# Side-chain replacements in a minibinder against Coprinopsis cinerea galectin-3

The surface covered by the binder was a β-sheet face of galectin-3 from Coprinopsis cinerea, where aliphatic and aromatic side chains lay among polar and charged loops. An 81-residue minibinder met this face mainly through its own strands. All structures and binding outcomes described here were computed rather than measured.

Target sequence: MFHILRLESTVDLSEPLKDNGIIVFQSDKLDLEPSPNLGPTGIDNTNVNLINAKGDVLLHIGIRRRENAFVFNSIPYGESRGPEERIPLEGTFGDRRDPSITIFDHPDRYQIMIDYKTVYYYKKRLEGRCEKVSYKINEGQTPPFSDVLGVTVLYFANVMPRAN

Starting binder sequence: DDEEIIKQSFEQVKELKGEDIEMLPENVKLQTFIDLEGEDAYLLSLRYHNLKEGKNYRLIVLGALIDGKAVVKGVSDYVVN

In silico complex, binder last:
């Protein structure tokens, strides 16, 4: 299952993300040089988000180049963001033209991979299935990725043959 | 062995698609992990060339490791140039 996700856009998945689903965000460009301008927020922030039917941000993955951090969080619809969880940005992306962010949906946590290497496990804070994904950037900035991301959704088919 | 997993995965995809495709050597990435049932799994990203179309694709493979052998479970591809 494949979707095109443009910068400043939200797209609906073909169906709500099922258990053991994997989402891959793929870019063909990587620029880790911080944005020269921060705009009104003062924060260099490009992010991808997993969103449920209610509009809750189940998982926010923010790329904070000036702070050398990935920022993970959850935001209930109509409420303030929760407490941030952070890891260093340095050493996560390789020297490749094809950066990626992958999320494996476990029952109680998200396994987060950068360039197909696990970097973090994020404990789920909010309920519901991911139904939408978004790609956003703070006003007046340039992103570290292409303006268009490829979004792939994968499942394990069956671990055992069917009996019929 | 990563090379064997990659080879086995691509041969299974080639058989599933029934198309004349060649694996490209650059930007091959493989991550193994433990799935929710405690079994070995992997995620593989590679590019391939479709000889009839003359187009390149990114291929993403989700699989299981059964007795040390790759078993493809999910595939997705899209054009990359």
């Amino acid at each position: 299952m494949f979707h095109i996700l443009r910068l400043e856009s939200t797209v609906d998945l073909s169906e709500p993300l099922k258990d053991n689903g994997i989402i891959v965000f793929q870019s063909d460009k990587l620029d880790l040089e911080p944005s020269p301008n921060l705009g009104p927020t003062g924060i260099d922030n490009t992010n991808v988000n997993l969103i449920n039917a209610k509009g809750d941000v189940l998982l926010h993955i923010g790329i904070r180049r000036r702070e050398n951090a990935f920022v993970f969080n959850s935001i209930p619809y109509g409420e303030s963001r929760g407490p941030e969880e952070r890891i260093p940005l340095e050493g996560t992306f390789g020297d490749r033209r094809d950066p990626s962010i992958t999320i494996f949906d476990h029952p109680d946590r998200y396994q987060i991979m950068i360039d197909y290497k696990t970097v973090y496990y994020y404990k789920k804070r909010l309920e519901g299935r991911c139904e939408k994904v978004s790609y956003k950037i703070n006003e007046g900035q340039t992103p570290p990725f292409s303006d268009v991301l490829g979004v792939t959704v994968l499942y394990f088919a069956n671990v055992m043959p069917r009996a019929n | 062995d990563d090379e064997e997993i990659i080879k086995q995965s691509f041969e299974q995809v080639k058989e599933l698609k029934g198309e004349d495709i060649e694996m490209l050597p650059e930007n091959v990435k493989l991550q193994t992990f433990i799935d929710l049932e405690g079994e070995d799994a992997y995620l593989l990203s590679l590019r391939y060339h479709n000889l009839k179309e003359g187009k390149n694709y990114r291929l993403i493979v989700l699989g299981a490791l059964i007795d040390g052998k790759a078993v493809v479970k999910g595939v997705s591809d899209y054009v990359v140039n």

Each candidate was built on, and compared with, the best design so far, called the incumbent. Residues belong to the binder unless assigned to the target.

## 1. Y78->W

Following Y78->W in strand 5, the complex showed impaired predicted binding. Tryptophan retained tyrosine's contact with target F2 and also reached target Q26. However, R58 lost its packing against that glutamine and L62 left target L154, suggesting that the larger ring disturbed the surrounding fit.

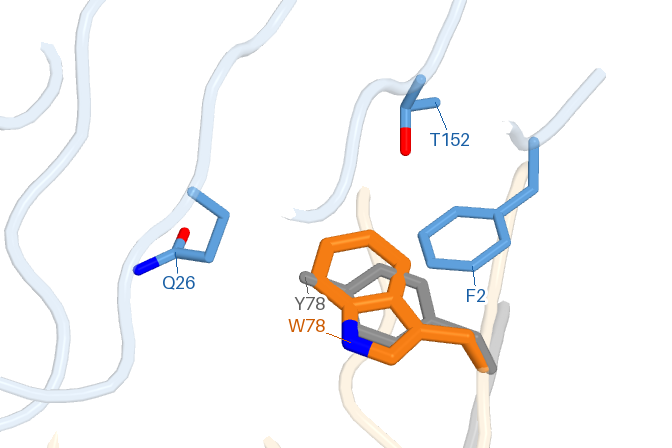
Y78->W beside target F2, Q26 and T152, with the old side chain gray, the new one orange and target residues blue. The close-ups each come from a single predicted structure, whose polar contacts are dashed; the description keeps to bonds found in a majority of the models.

## 2. R47->N

In the R47->N variant, the modelled interaction was weakened. This strand 3 replacement removed a positive charge near target R97, but asparagine found no steady partner, and R58 stopped packing against target Q26. Any relief of repulsion was apparently insufficient.

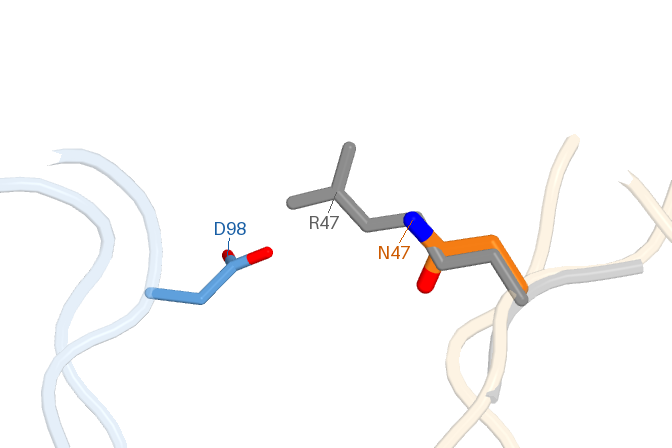
R47->N near target D98.

## 3. S45->F

For the S45->F variant, predicted affinity improved, making it the incumbent. This strand 3 position exchanged contact with target Y116 for target V24, while Q31 gained packing against target M113. Added nonpolar burial may have explained the benefit.

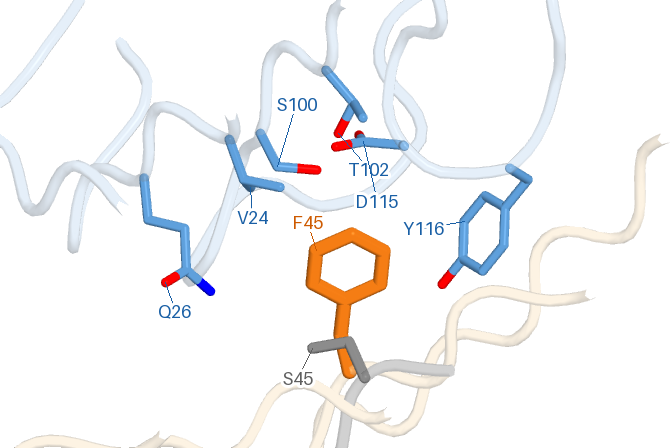
S45->F among target V24, Q26, T102 and Y116.

## 4. N27->L, R58->Y, I60->Y, L62->I

The candidate carrying N27->L, R58->Y, I60->Y and L62->I seemed, by prediction, to bind far less strongly than the incumbent. Loop residue 27 lost its hydrogen bond to target D98, and residue 58 lost its salt bridge to the same carboxylate. Further along strand 4, Y60 hydrogen-bonded to target Q26, but I62 no longer reached target I22 or L154. The pose shifted, and no single replacement could be blamed.

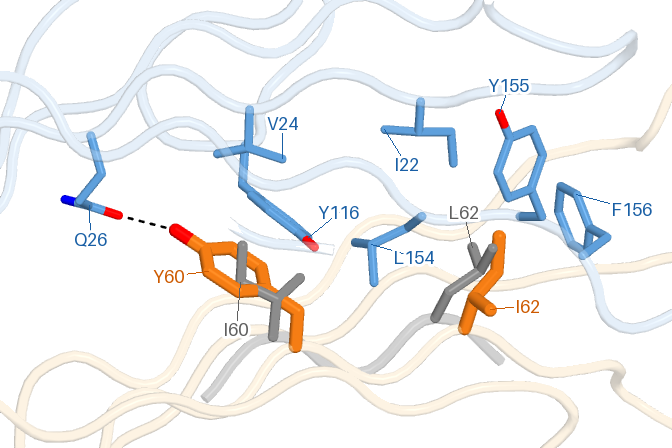
I60->Y and L62->I with target I22, V24, Q26, L154 and F156.

## 5. K29->V, I34->F, A41->M, Y57->D

Against the incumbent, K29->V, I34->F, A41->M and Y57->D together gave far worse predicted binding. The binder could not be placed reliably, leaving its new contacts unknown. In strand 2, K29 had formed a salt bridge with target D115 and hydrogen bonds to target D98 and S100, which a valine side chain cannot supply. That loss was plausibly costly, although the other replacements may have contributed.

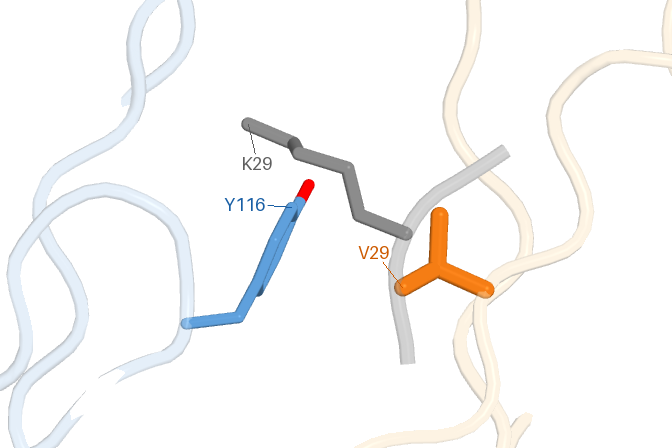
K29->V near target Y116, with the old binder superimposed on the new pose.

## 6. F33->L, Y57->Q, L62->V, D77->E

Following F33->L, Y57->Q, L62->V and D77->E, the complex showed severely impaired predicted binding. In strand 2, F33 had rested against target F104, M113 and F156, whereas leucine only grazed target Q111. V62 lost contact with target Y155, and the binder shifted. Positions 57 and 77 had no steady contacts before or after, so reduced hydrophobic packing was a likely, though unisolated, cause.

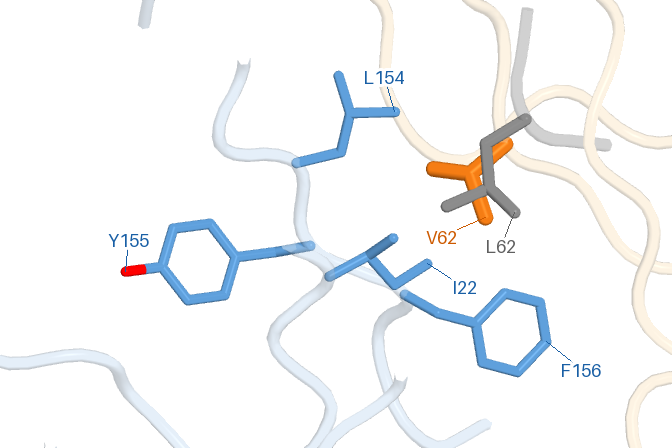
L62->V beside target I22, L154, Y155 and F156.

## 7. L30->V, Q31->V, L36->S, F45->S

In the variant combining L30->V, Q31->V, L36->S and F45->S, the computed interaction was strengthened, and all four were carried forward. In strand 2, residue 30 remained marginal, while V31 offered a wholly nonpolar side chain to target M113 and Y116. Loop residue S36 traded much of leucine's packing for hydrogen bonding to target N20. Restored S45 again met target Y116, and L43 gained target I22 and Y116. Because phenylalanine had earlier outperformed serine at 45, the reversion itself was not necessarily helpful.

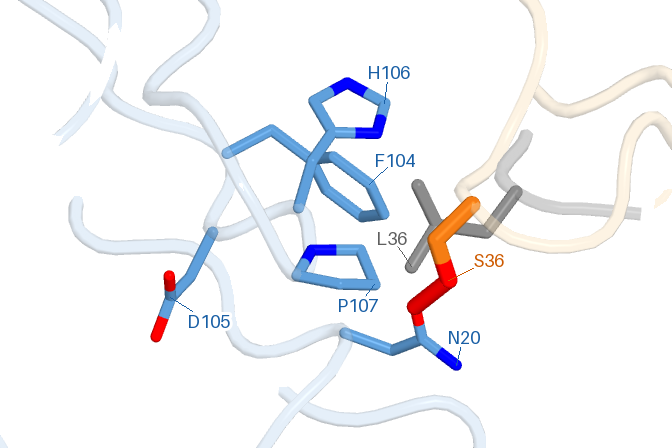
L36->S near target N20, F104, H106 and P107.

## 8. V61->I

For the V61->I variant, predicted affinity held about steady, and the incumbent was retained. Both side chains merely brushed target L154 from strand 4, so the extra carbon probably had little to engage.

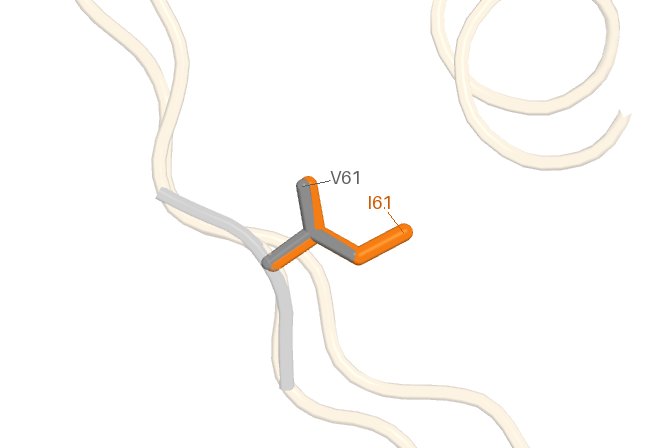
V61->I, with no target residue close enough to be drawn.

## 9. I60->A

The I60->A candidate appeared in the model to bind less strongly than the incumbent. From strand 4, isoleucine had covered target V24, T152 and L154, whereas alanine scarcely reached the latter two. The truncation probably left this largely nonpolar patch underfilled.

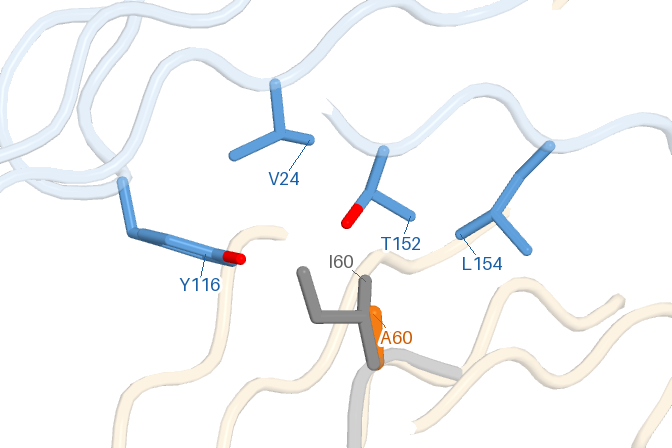
I60->A facing target V24, Y116, T152 and L154.

## 10. A64->K

Relative to the incumbent, A64->K gave better predicted binding and was adopted. Alanine in strand 4 had made no steady contact, while lysine lay against target F156, presumably using its methylene chain to cover the ring. The gain came despite the loss of a salt bridge between R47 and target D98.

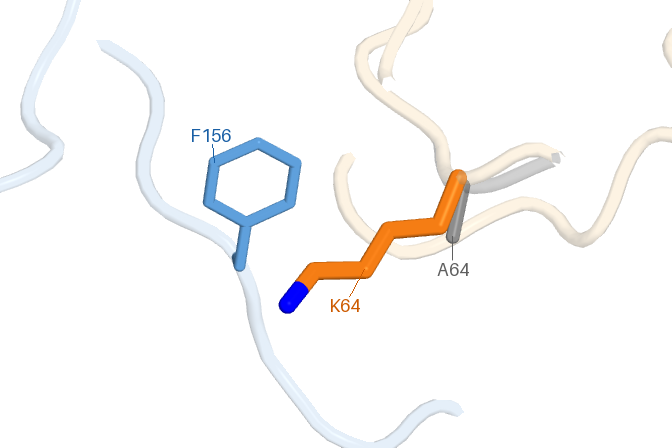
A64->K beside target F156.

## 11. E37->Y

Following E37->Y, the complex showed essentially unchanged predicted binding, and the replacement was not kept. Tyrosine brought this loop position into fuller contact with target N20, but K29 lost a salt bridge to target D95. These changes may have cancelled.

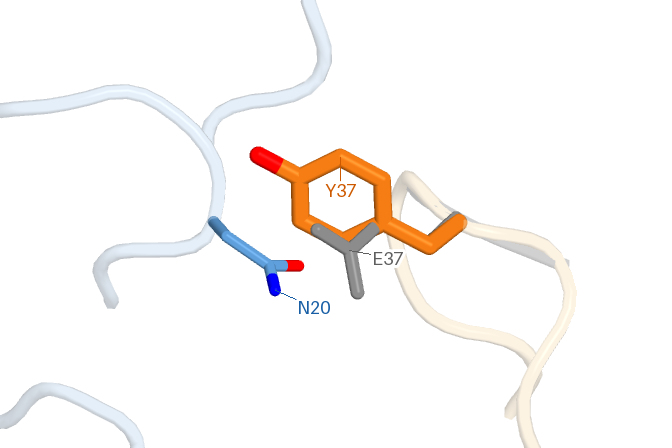
E37->Y next to target N20.

## 12. L62->W

In the L62->W variant, the modelled interaction was greatly weakened. Leucine in strand 4 had contacted target L154, Y155 and F156; tryptophan kept only the last and added target I22. A41 also lost target F156. The bulky indole apparently fitted poorly here despite being hydrophobic.

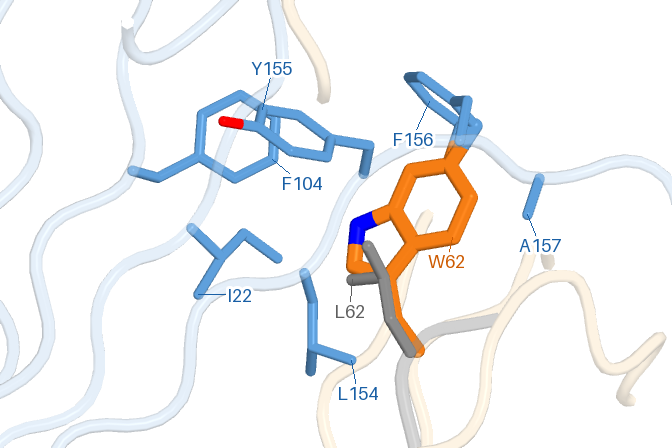
L62->W among target I22, L154, Y155 and F156.

## 13. E15->D

For the E15->D variant, computed affinity stayed about level, leaving the incumbent in place. Glutamate in helix 1 had only skimmed target P161 and R162, while aspartate formed a salt bridge and a backbone hydrogen bond with that arginine. Loss of the bridge between K29 and target D95 may have offset them.

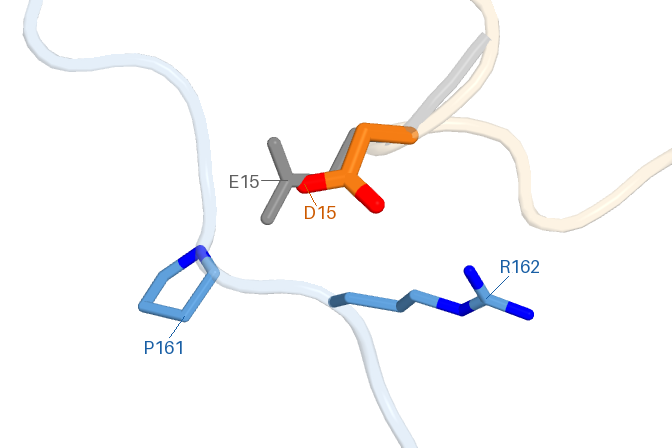
E15->D near target P161 and R162.

## 14. K64->E

The K64->E candidate was predicted to bind less strongly than the incumbent. Glutamate still lay against target F156, so that contact alone did not explain the preference for lysine. The reversed charge or shorter chain may have mattered, as may the lost backbone hydrogen bond between K73 and target A157.

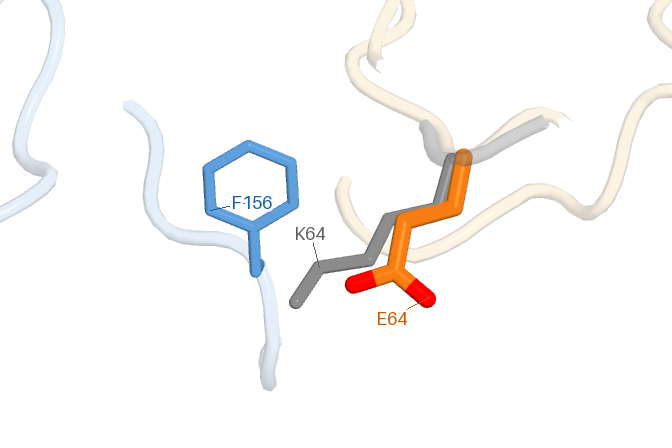
K64->E beside target F156.

## 15. S76->L

Compared with the incumbent, S76->L gave roughly equivalent predicted binding and was not retained. Serine in strand 5 had touched target L154, and leucine added target M1, F2 and T152. K29 again lost its bridge to target D95, possibly countering the broader packing.

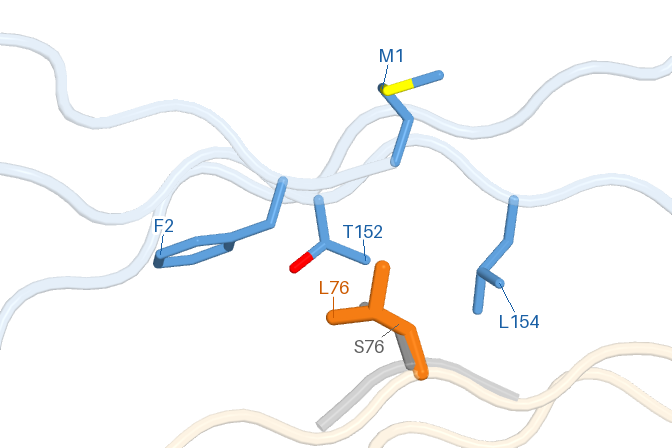
S76->L with target M1, F2, T152 and L154.

## 16. R58->L, G63->A, Y78->R, V79->P

Following R58->L, G63->A, Y78->R and V79->P, the complex showed sharply impaired predicted binding. L58 touched target D98 without arginine's salt bridge, and N27 lost its hydrogen bond to that aspartate. Residue 63 still only grazed target F156, and R78 kept contact with target F2. Position 79 remained without a steady partner, although proline may have strained strand 5. The individual effects could not be separated.

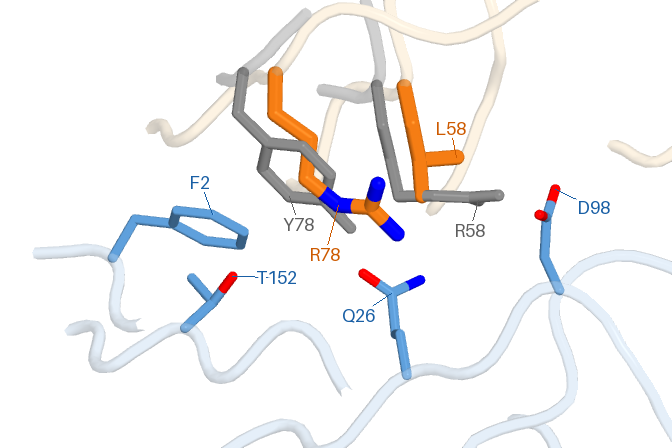
R58->L and Y78->R with target F2, Q26, D98 and T152.

## Final design and target preferences

Candidate 10 was the best overall, with far better predicted binding than the start and a confidently modelled interface. Its net replacements were L30->V, Q31->V, L36->S and A64->K.

Final binder sequence: DDEEIIKQSFEQVKELKGEDIEMLPENVKVVTFIDSEGEDAYLLSLRYHNLKEGKNYRLIVLGKLIDGKAVVKGVSDYVVN

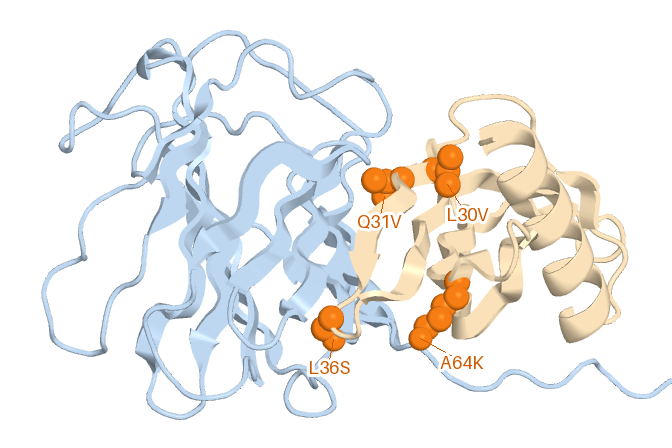
The final complex, with the target pale blue, the binder pale orange and side chains differing from the start as orange spheres.

The predictions favored a closely fitted hydrophobic center: isoleucine at 60 over target V24, T152 and L154, leucine at 62 against target L154 to F156, and lysine at 64 alongside target F156. Phenylalanine at 33 on target F104 and M113, valine at 31 on target M113 and Y116, and serine at 36 by target N20 were supported only by combined replacements. The same caveat applied to the polar edge, where N27, K29 and R58 supplied hydrogen bonds and positive charge to the acidic patch of target D95, D98 and D115.

The predictions disfavored alanine at 60, tryptophan at 62 or 78, glutamate at 64, asparagine at 47, and combinations that removed the charge at 29 or 58. Extra contacts at 15, 37 or 76 brought no clear predicted gain, so preserving the central fit and its polar border appeared more valuable than enlarging the interface.